User: The target is the 30S ribosomal protein S3ae from Candidatus Pacearchaeota archaeon, and the binder is a nanobody. Residues are numbered sequentially along each chain as shown.
Target sequence: MAEQSKKIVRKKFFDVSIPLTASKVKLYASNEQELNNRVANIDMTKNLKGKNVELKARIIYKDGKLDSELVSLIVLPSYIRRTMRRGIDYIEDSFKTSCKDAELIIKPFMITRNHISRNLRKEVRNATRKFLEGYSNIKTVKELFSELMTNKLQRSISLKVKKIYPLAFCEIRWIEVIGPPIKKKTEVQEEPVETTQ
Starting nanobody: QVQLQESGGGVVGPGGSLRLACAFSGRINDRWNMAWFRQTPGEERDFVAAINLNLGITSYGDFVEGRFTITRDNAKNTVNLQMNFLKPEDTADYYCAAESISSSSSEYDYWGQGTQVTVSS

Folding the sequences together gives this model.
């Protein structure tokens, strides 16, 4: 006589590769379908020695294949606090923008070489935002994250802002994918007219 | 302390290939990014490529358009730049540079002497 009509489904670990890193994460679930759309947190402090960084990746299960995509990169407050010193000005911002394959929120953090006026800090902040809006628009999420991990993006901001006032420190303390891409309708370049059919 | 020496420059025809190498010594470790820059007379240095030594993550200047590849050779302590489909516009002095991964300055901490690349018919 069968007393147990229900089979117990055992959980096991699944390996998922994280883009741009040589890392895999182990995720615990009954099956691969269960992992779809989960968000994994990856502490990159040991991997990016000298920066305290946390990544988030969304798990994608499709057609029997388990994969992931990066959705956020956050520089931990402990690292930011180490850059703060008495007698220096810092500049922060937070704004939404689009890139080729996503809508983003970006939060830059900057320190100027010397004390500067409130008006000059505003100019630096506004120039940084304008640069990032234009720059991200021609890049993918993966490219932006790559450039953050090699300091290319931070250096590009610093060079742009140097025309206003030189920075002692420049970082993107927070970048996050918040939705699918939105096609910019206000971008009228050298193609203001749709070709008539 | 930290020394960078480029090699591999030369003269090549359009569409040709060159492989640059940057030998590094001293206390460069996993906490460093290394990069290639180029400069033509009278212009500012232009970013070519960078690599994070720990993760092997790379980035490229927009003008590269997939033609160049930066790699690390751990056995030889070199960072290499494979340059394919070279154009006359790629003619420049090419410099190797190194910086701490935590640096956010517009200037790299250490620079090599440079190697000349000339692309001409």
């Amino acid at each position: 006589m069968a007393e147990q009509s229900k089979k117990i489904v055992r959980k096991k670990f699944f390996d998922v590769s994280i883009p741009l890193t040589a890392s895999k994460v182990k995720l615990y679930a009954s099956n691969e379908q269960e992992l779809n759309n989960r968000v994994a947190n990856i502490d990159m402090t040991k991997n990016l020695k000298g920066k305290n960084v946390e990544l988030k990746a969304r798990i994608i299960y499709k057609d029997g294949k388990l994969d992931s995509e990066l959705v956020s990169l956050i520089v931990l407050p402990s690292y930011i606090r180490r850059t703060m010193r008495r007698g220096i000005d810092y500049i922060e911002d937070s704004f939404k923008t689009s890139c080729k394959d996503a809508e983003l929120i970006i939060k830059p953090f900057m320190i100027t070489r010397n004390h500067i006026s409130r008006n000059l800090r505003k100019e630096v902040r506004n120039a940084t935002r304008k640069f990032l809006e234009g720059y991200s628009n021609i890049k993918t999420v993966k490219e932006l994250f790559s450039e953050l991990m090699t300091n290319k993006l931070q250096r590009s901001i610093s060079l742009k802002v140097k025309k206003i006032y030189p920075l002692a420190f420049c970082e993107i303390r927070w970048i996050e994918v918040i939705g699918p891409p939105i096609k910019k309708k206000t971008e009228v370049q050298e193609e203001p007219v749709e070709t008539t059919q | 302390q930290v020394q960078l020496q480029e090699s591999g420059g030369g003269v090549v025809g359009p569409g040709g290939s060159l492989r640059l190498a940057c030998a590094f010594s001293g206390r460069i470790n996993d906490r460093w990014n290394m990069a290639w820059f180029r400069q033509t007379p009278g212009e500012e240095r232009d970013f070519v490529a960078a690599i994070n030594l720990n993760l092997g993550i790379t980035s490229y200047g927009d003008f590269v358009e997939g033609r160049f590849t930066i790699t690390r050779d751990n056995a030889k302590n070199t960072v290499n730049l494979q340059m394919n489909f070279l154009k006359p516009e790629d003619t420049a002095d090419y410099y190797c540079a190194a910086e701490s991964i935590s640096s956010s300055s517009s200037e790299y901490d250490y620079w090599g002497q440079g190697t000349q690349v000339t692309v001409s018919s």
All structures and binding effects discussed here are computed, not measured, so they are predictions rather than experimental findings. Take the starting nanobody as the template. What does Tyr108Phe do, near the end of CDR3, the third binding loop?

Expert: It brings a large predicted loss, so the template is unchanged. In the template, the ring of binder Tyr108 lies against target Arg155. With Phe108 the model no longer settles on a reliable placement for the nanobody, and that contact cannot be counted on. Phe keeps the aromatic ring and drops only the hydroxyl, so the polar group probably matters here, though the listed contact with Arg155 does not show how.

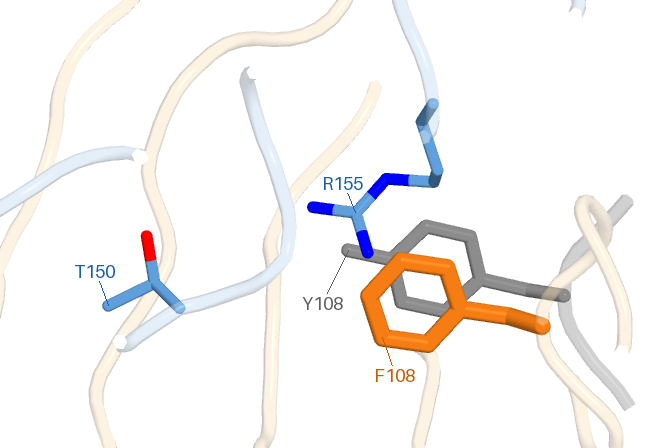
Close-up of Tyr108Phe, with the old side chain in gray, the new one in orange and target residues Thr150 and Arg155 in blue. These views use one predicted model apiece and draw its polar contacts as dashes; only those that persist from model to model count as bonds in the text.

User: Next is a double variant in CDR3, Ser100Asn + Ser106Phe. How does it fare?

Expert: It scores above the template, a plain predicted gain, and both replacements are carried forward. Ser106 used its backbone to hydrogen-bond target Arg155, and its small side chain met only Leu159. Phe106 keeps that backbone bond and reaches a much wider patch: Ser158, Leu167, Ala168, Phe169 and Cys170. Position 100 had only a slight contact with Asn151, and Asn100 has no steady one.

There is a cost nearby, as Ser103 loses its backbone hydrogen bond to Asn151 and Ser104 its contacts with Cys170. A large aromatic side chain plausibly suits this mostly nonpolar patch, but the two replacements were not separated, so the gain belongs to the pair.

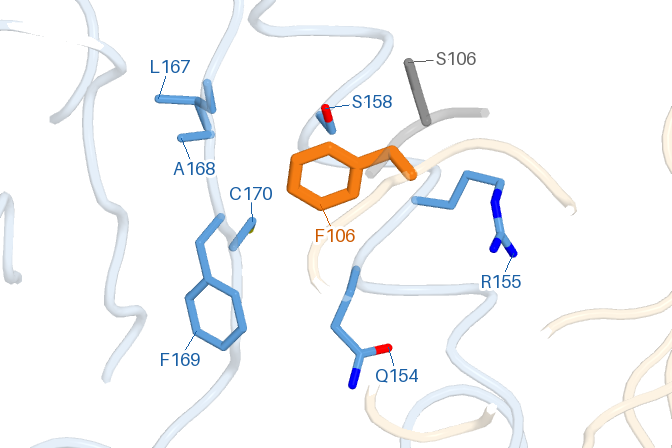
Close-up of Ser106Phe with target residues Gln154, Arg155, Ser158, Leu167, Ala168, Phe169 and Cys170.

User: Now Glu99Asp + Ser102Phe, also in CDR3. What changes?

Expert: The variant falls far below the template in the predictions, and neither replacement is kept. Glu99 had been making two polar contacts on the target, a hydrogen bond to Asn151 and a salt bridge with Arg155. Asp99 holds the salt bridge but loses the hydrogen bond, perhaps because its side chain is shorter. Phe102, in place of a Ser that rested on Gly50, touches both Gly50 and Lys51. That extra contact does not rescue the variant, and the pair leaves open which replacement does the harm.

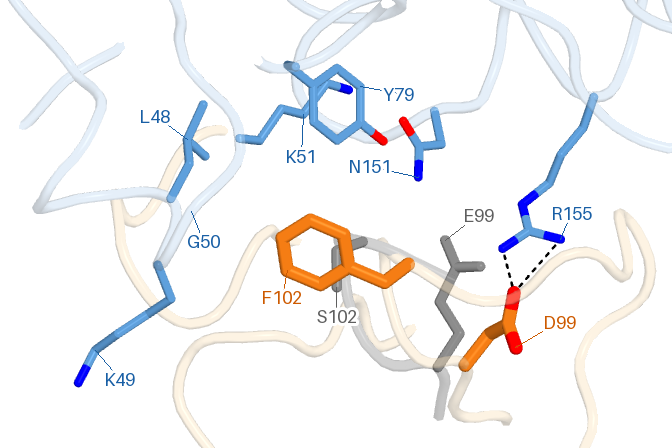
Close-up of Glu99Asp and Ser102Phe with target residues Leu48, Lys49, Gly50, Lys51, Tyr79, Asn151 and Arg155.

User: What about Asn54Asp + Tyr108Gly, one replacement in CDR2 and one in CDR3?

Expert: Another large predicted loss, so the template stays. The side chain of Asn54 hydrogen-bonds the backbone of target Asn47, while Tyr108 rests against Arg155. In the variant, the model gives no dependable placement at either position. Asp54 brings a negative charge where a neutral amide had been, and Gly108 has no side chain to offer Arg155. Either could contribute, and this variant cannot tell them apart.

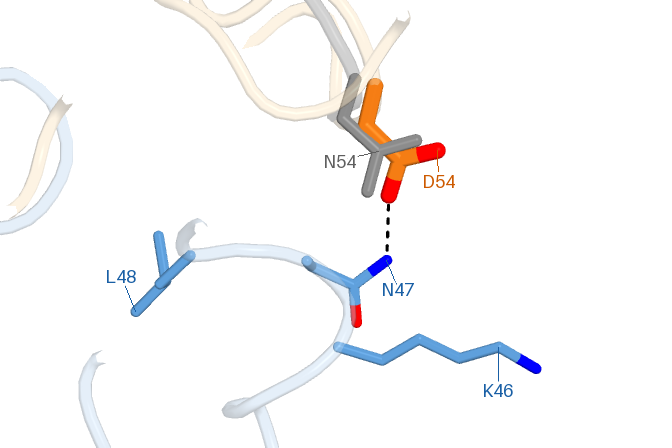
Close-up of Asn54Asp with target residues Lys46, Asn47 and Leu48.

User: And Arg31Asn + Asn54Leu, in CDR1 and CDR2?

Expert: This one also scores far below the template and is dropped. Arg31 lies along target Lys49, and Asn54 makes the hydrogen bond to the backbone of Asn47. Neither contact survives in a trustworthy model. Leu54 is nonpolar and cannot replace a side-chain hydrogen bond, which may be part of the problem, but Arg31 was shortened and stripped of its charge at the same time.

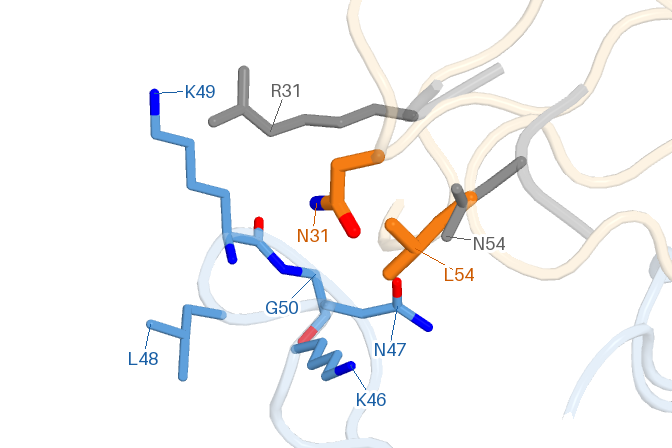
Close-up of Arg31Asn and Asn54Leu with target residues Lys46, Asn47, Leu48, Lys49 and Gly50.

User: Consider Arg31Lys by itself, then.

Expert: The predictions put it level with the template, which is left as it was. Lys31 rests against target Lys49 just as Arg31 did. Both side chains are long and positively charged, which probably explains why the exchange is tolerated. The contact with Lys49 is one of packing, not a salt bridge, since the two charges are alike.

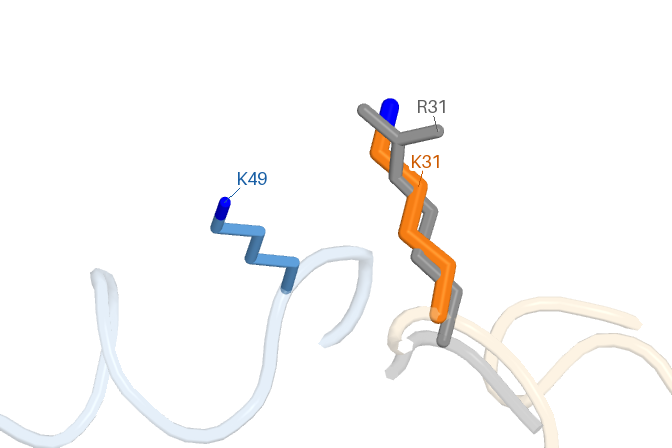
Close-up of Arg31Lys with target residue Lys49.

User: In CDR2, what does Ile57Val do?

Expert: It gives a large predicted gain, and Val57 joins the template. Ile57 sat among target Leu20, Ser146, Met149 and Thr150. Val57 keeps the first three neighbors and gives up Thr150. Around it, Leu55 picks up a contact with Thr21, and Thr58 forms a backbone hydrogen bond to Ser146. A slightly smaller nonpolar side chain may fit this spot better, letting neighboring residues settle closer, although the size of the gain is more than these modest changes readily explain.

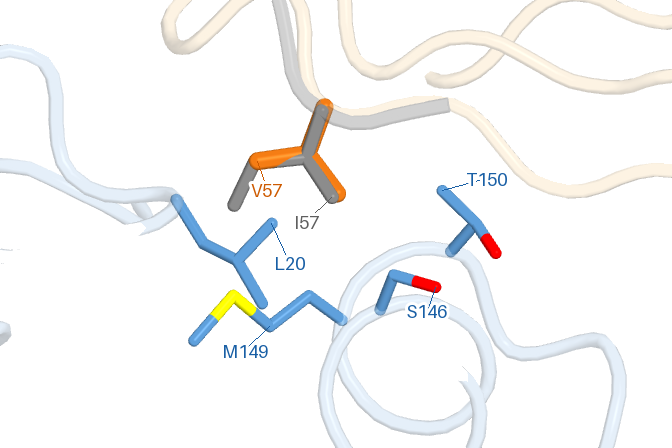
Close-up of Ile57Val with target residues Leu20, Ser146, Met149 and Thr150.

User: Next, Ser59Tyr + Phe106Gln, pairing CDR2 with CDR3.

Expert: A large predicted loss follows, and the template keeps Ser59 and Phe106. Ser59 is a small residue that touches target Glu147 and Lys152 and hydrogen-bonds Thr150. Phe106 covers the patch from Ser158 to Cys170. With both replaced, the model finds no convincing arrangement for either. Gln106 is polar where Phe106 met mainly nonpolar neighbors, and Tyr59 is far bulkier than Ser, so each is a plausible source of trouble that the pair cannot single out.

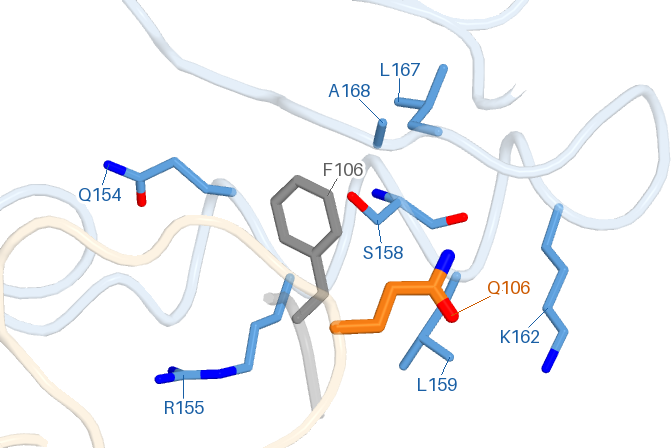
Close-up of Phe106Gln with target residues Gln154, Arg155, Ser158, Leu159, Lys162, Leu167 and Ala168.

User: Staying in CDR2, how does Ala50Ser + Leu55Ile compare?

Expert: It scores below the template, a plain loss, and is not adopted. Residue 50 only grazes target Thr150, whether it is Ala or Ser. Leu55 nestles among Thr21, Met44, Asn47 and Leu48, and Ile55 keeps all of these except Met44. Ile is equally nonpolar but branches differently, so shape may matter more than greasiness at position 55. The added hydroxyl at position 50 cannot be ruled out as a cause.

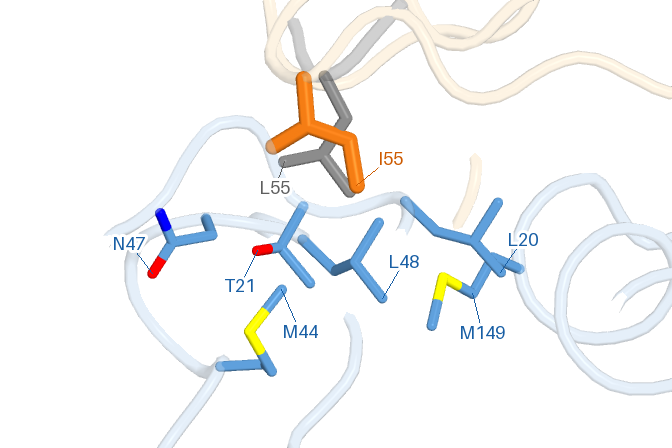
Close-up of Leu55Ile with target residues Leu20, Thr21, Met44, Asn47, Leu48 and Met149.

User: Then Trp32Tyr + Ser105Gly, in CDR1 and CDR3.

Expert: This is a plain predicted gain, and both replacements enter the template. Neither original residue has a steady contact with the target. Tyr32 has none either, while Gly105 comes lightly against Asn151 and Arg155. Elsewhere, Ser104 gains a hydrogen bond to Glu171, but Thr58 loses its backbone bond to Ser146 and Ser102 its contact with Gly50. Gly can make a loop more flexible, which might help CDR3 adjust, yet the contacts alone do not account for the gain or divide it between the two replacements.

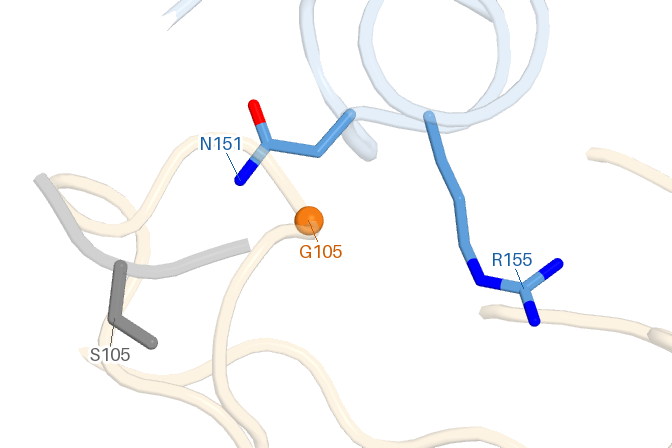
Close-up of Ser105Gly, the old binder laid onto the new pose, with target residues Asn151 and Arg155.

User: What happens with Ile101Glu in CDR3?

Expert: The variant scores far below the template, which keeps Ile101. That Ile lies over target Leu48, Gly50 and Lys51, and its backbone hydrogen-bonds Asn151. Glu101 loses all of this and only brushes Lys49. Losses spread to CDR1 as well: Asp30 gives up its salt bridge with Lys49, and Asn33 its hydrogen bond to the backbone of Thr150. Putting a charged side chain where a nonpolar one was nestled is the likely reason, and here a single replacement carries the whole effect.

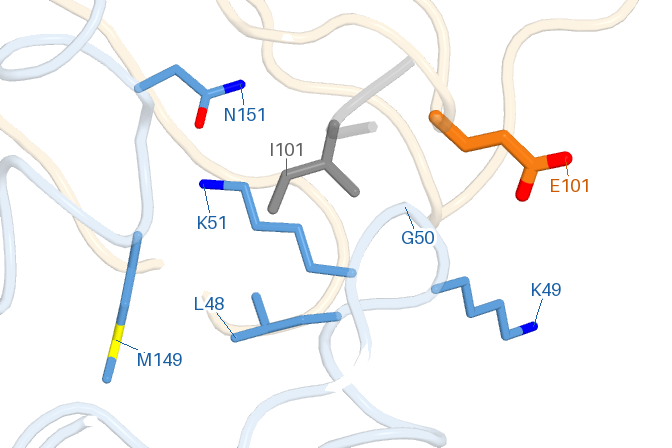
Close-up of Ile101Glu with target residues Leu48, Lys49, Gly50, Lys51, Met149 and Asn151.

User: And Arg31Gln + Glu99Arg, in CDR1 and CDR3?

Expert: A large predicted loss, with the nanobody modelled in a different position on the target. Gln31 has no lasting contact, where Arg31 lay along Lys49. Glu99 had been touching and hydrogen-bonding Asn151, but Arg99 hydrogen-bonds Asn137 instead. Reversing the charge at position 99 may disfavor the original placement, close as it is to target Arg155. Still, both positions changed together, and the template remains in force.

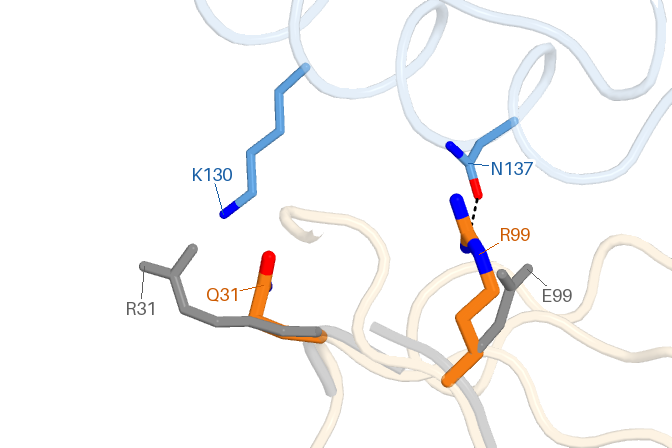
Close-up of Arg31Gln and Glu99Arg, the old binder laid onto the new pose, with target residues Lys130 and Asn137.

User: Back to position 57 in CDR2, with Val57Gln.

Expert: It comes out far below the template, so Val57 stays. The contacts look respectable at first: Gln57 touches target Leu20, hydrogen-bonds its backbone and also hydrogen-bonds Ser146. Tyr60 even adds a backbone bond to Lys152. What disappears is the contact with Met149, along with that between Ile101 and Gly50. A polar side chain is probably a poor match for the nonpolar surroundings here, and extra hydrogen bonds do not make up for it in the predictions.

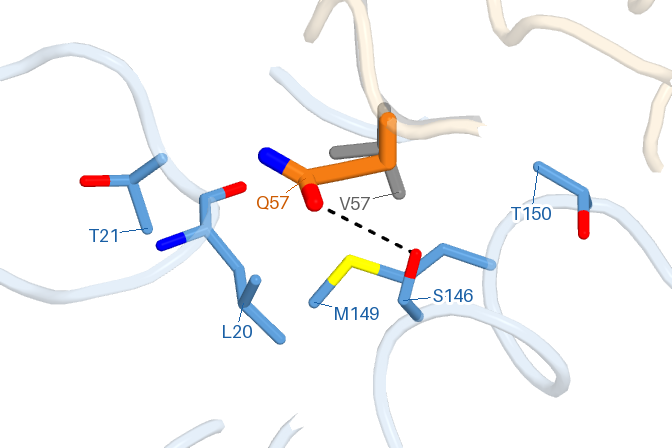
Close-up of Val57Gln with target residues Leu20, Thr21, Ser146, Met149 and Thr150.

User: Now two CDR3 positions together, Ile101Val + Phe106Lys.

Expert: The prediction is a large loss, and neither replacement is carried on. The nanobody shifts on the target, and residues 101 and 106 both end up without steady contacts. Gone are the hold of Ile101 on Leu48, Gly50 and Lys51 and the broad coverage by Phe106; Leu55 also loses Thr21. A charged Lys is an unlikely partner for the nonpolar patch under Phe106, but the part played by the milder change to Val cannot be isolated.

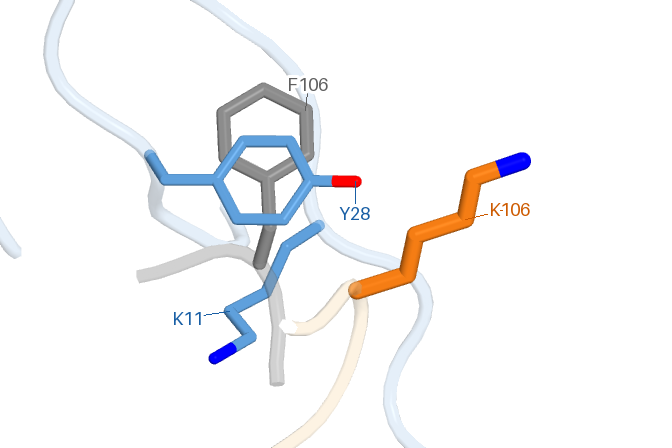
Close-up of Phe106Lys, the old binder laid onto the new pose, with target residues Lys11 and Tyr28.

User: And Phe106Met on its own?

Expert: It is predicted to be on a par with the template, which is retained. Met106 touches target Ser158 and Cys170 but no longer Leu167, Ala168 or Phe169. Meanwhile Ser104 gains a hydrogen bond to the backbone of Cys170, which may offset some of the lost contact. Met is also large and nonpolar, so it plausibly satisfies the same basic need as Phe.

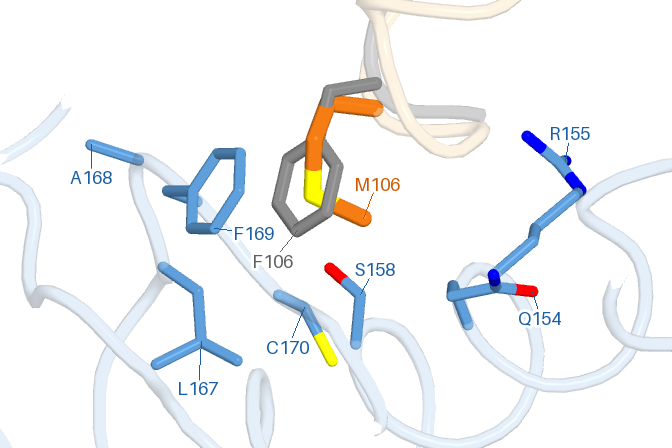
Close-up of Phe106Met with target residues Gln154, Arg155, Ser158, Leu167, Ala168, Phe169 and Cys170.

User: Which design stands as the overall best?

Expert: The template as it stood after Trp32Tyr + Ser105Gly. Relative to the starting nanobody, it carries Trp32Tyr, Ile57Val, Ser100Asn, Ser105Gly and Ser106Phe, with a large predicted gain overall.
Best design: QVQLQESGGGVVGPGGSLRLACAFSGRINDRYNMAWFRQTPGEERDFVAAINLNLGVTSYGDFVEGRFTITRDNAKNTVNLQMNFLKPEDTADYYCAAENISSSGFEYDYWGQGTQVTVSS

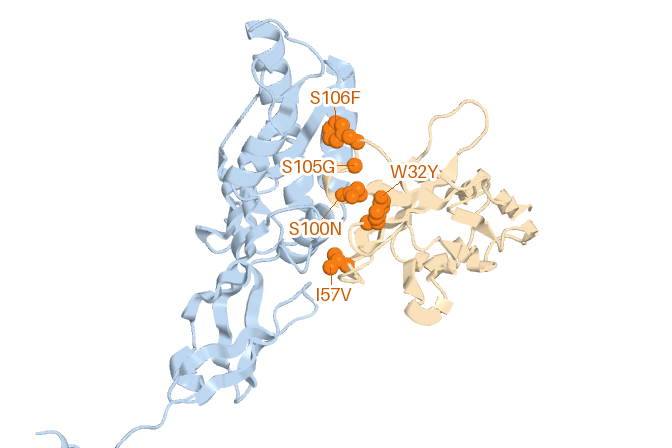
The whole final complex, with the target in pale blue, the binder in pale orange and the side chains that differ from the start as orange spheres.

User: So what does this target want from a binder?

Expert: The predictions favor nonpolar side chains at three binder positions. Position 57 wants a compact one beside Leu20 and Met149: Val does better than Ile, and Gln does badly. Position 101 favors Ile over Leu48, and Glu is costly there. Position 106 suits a large nonpolar residue, with Phe and Met about equal; Gln and Lys appeared only in losing pairs. Leu55 also looks well placed, though Ile was tried only alongside another change.

Polar and charged residues matter around that core. Asn54 reaches the target backbone near Asn47, and both pairs that replaced it lost heavily. Position 31 accepts Arg or Lys against Lys49, while Asn and Gln featured only in failing pairs. Glu99 is best kept for Asn151, with the same caution about paired changes. Asp30 and Asp62 form salt bridges with target lysines in the final model, but neither was varied. Tyr108 should keep its hydroxyl, since Phe alone was costly, even though the reason is unclear.

What to avoid, then, is charge or polarity in the nonpolar contacts, and judging a replacement by its hydrogen bonds alone: Val57Gln gained some and still scored far below.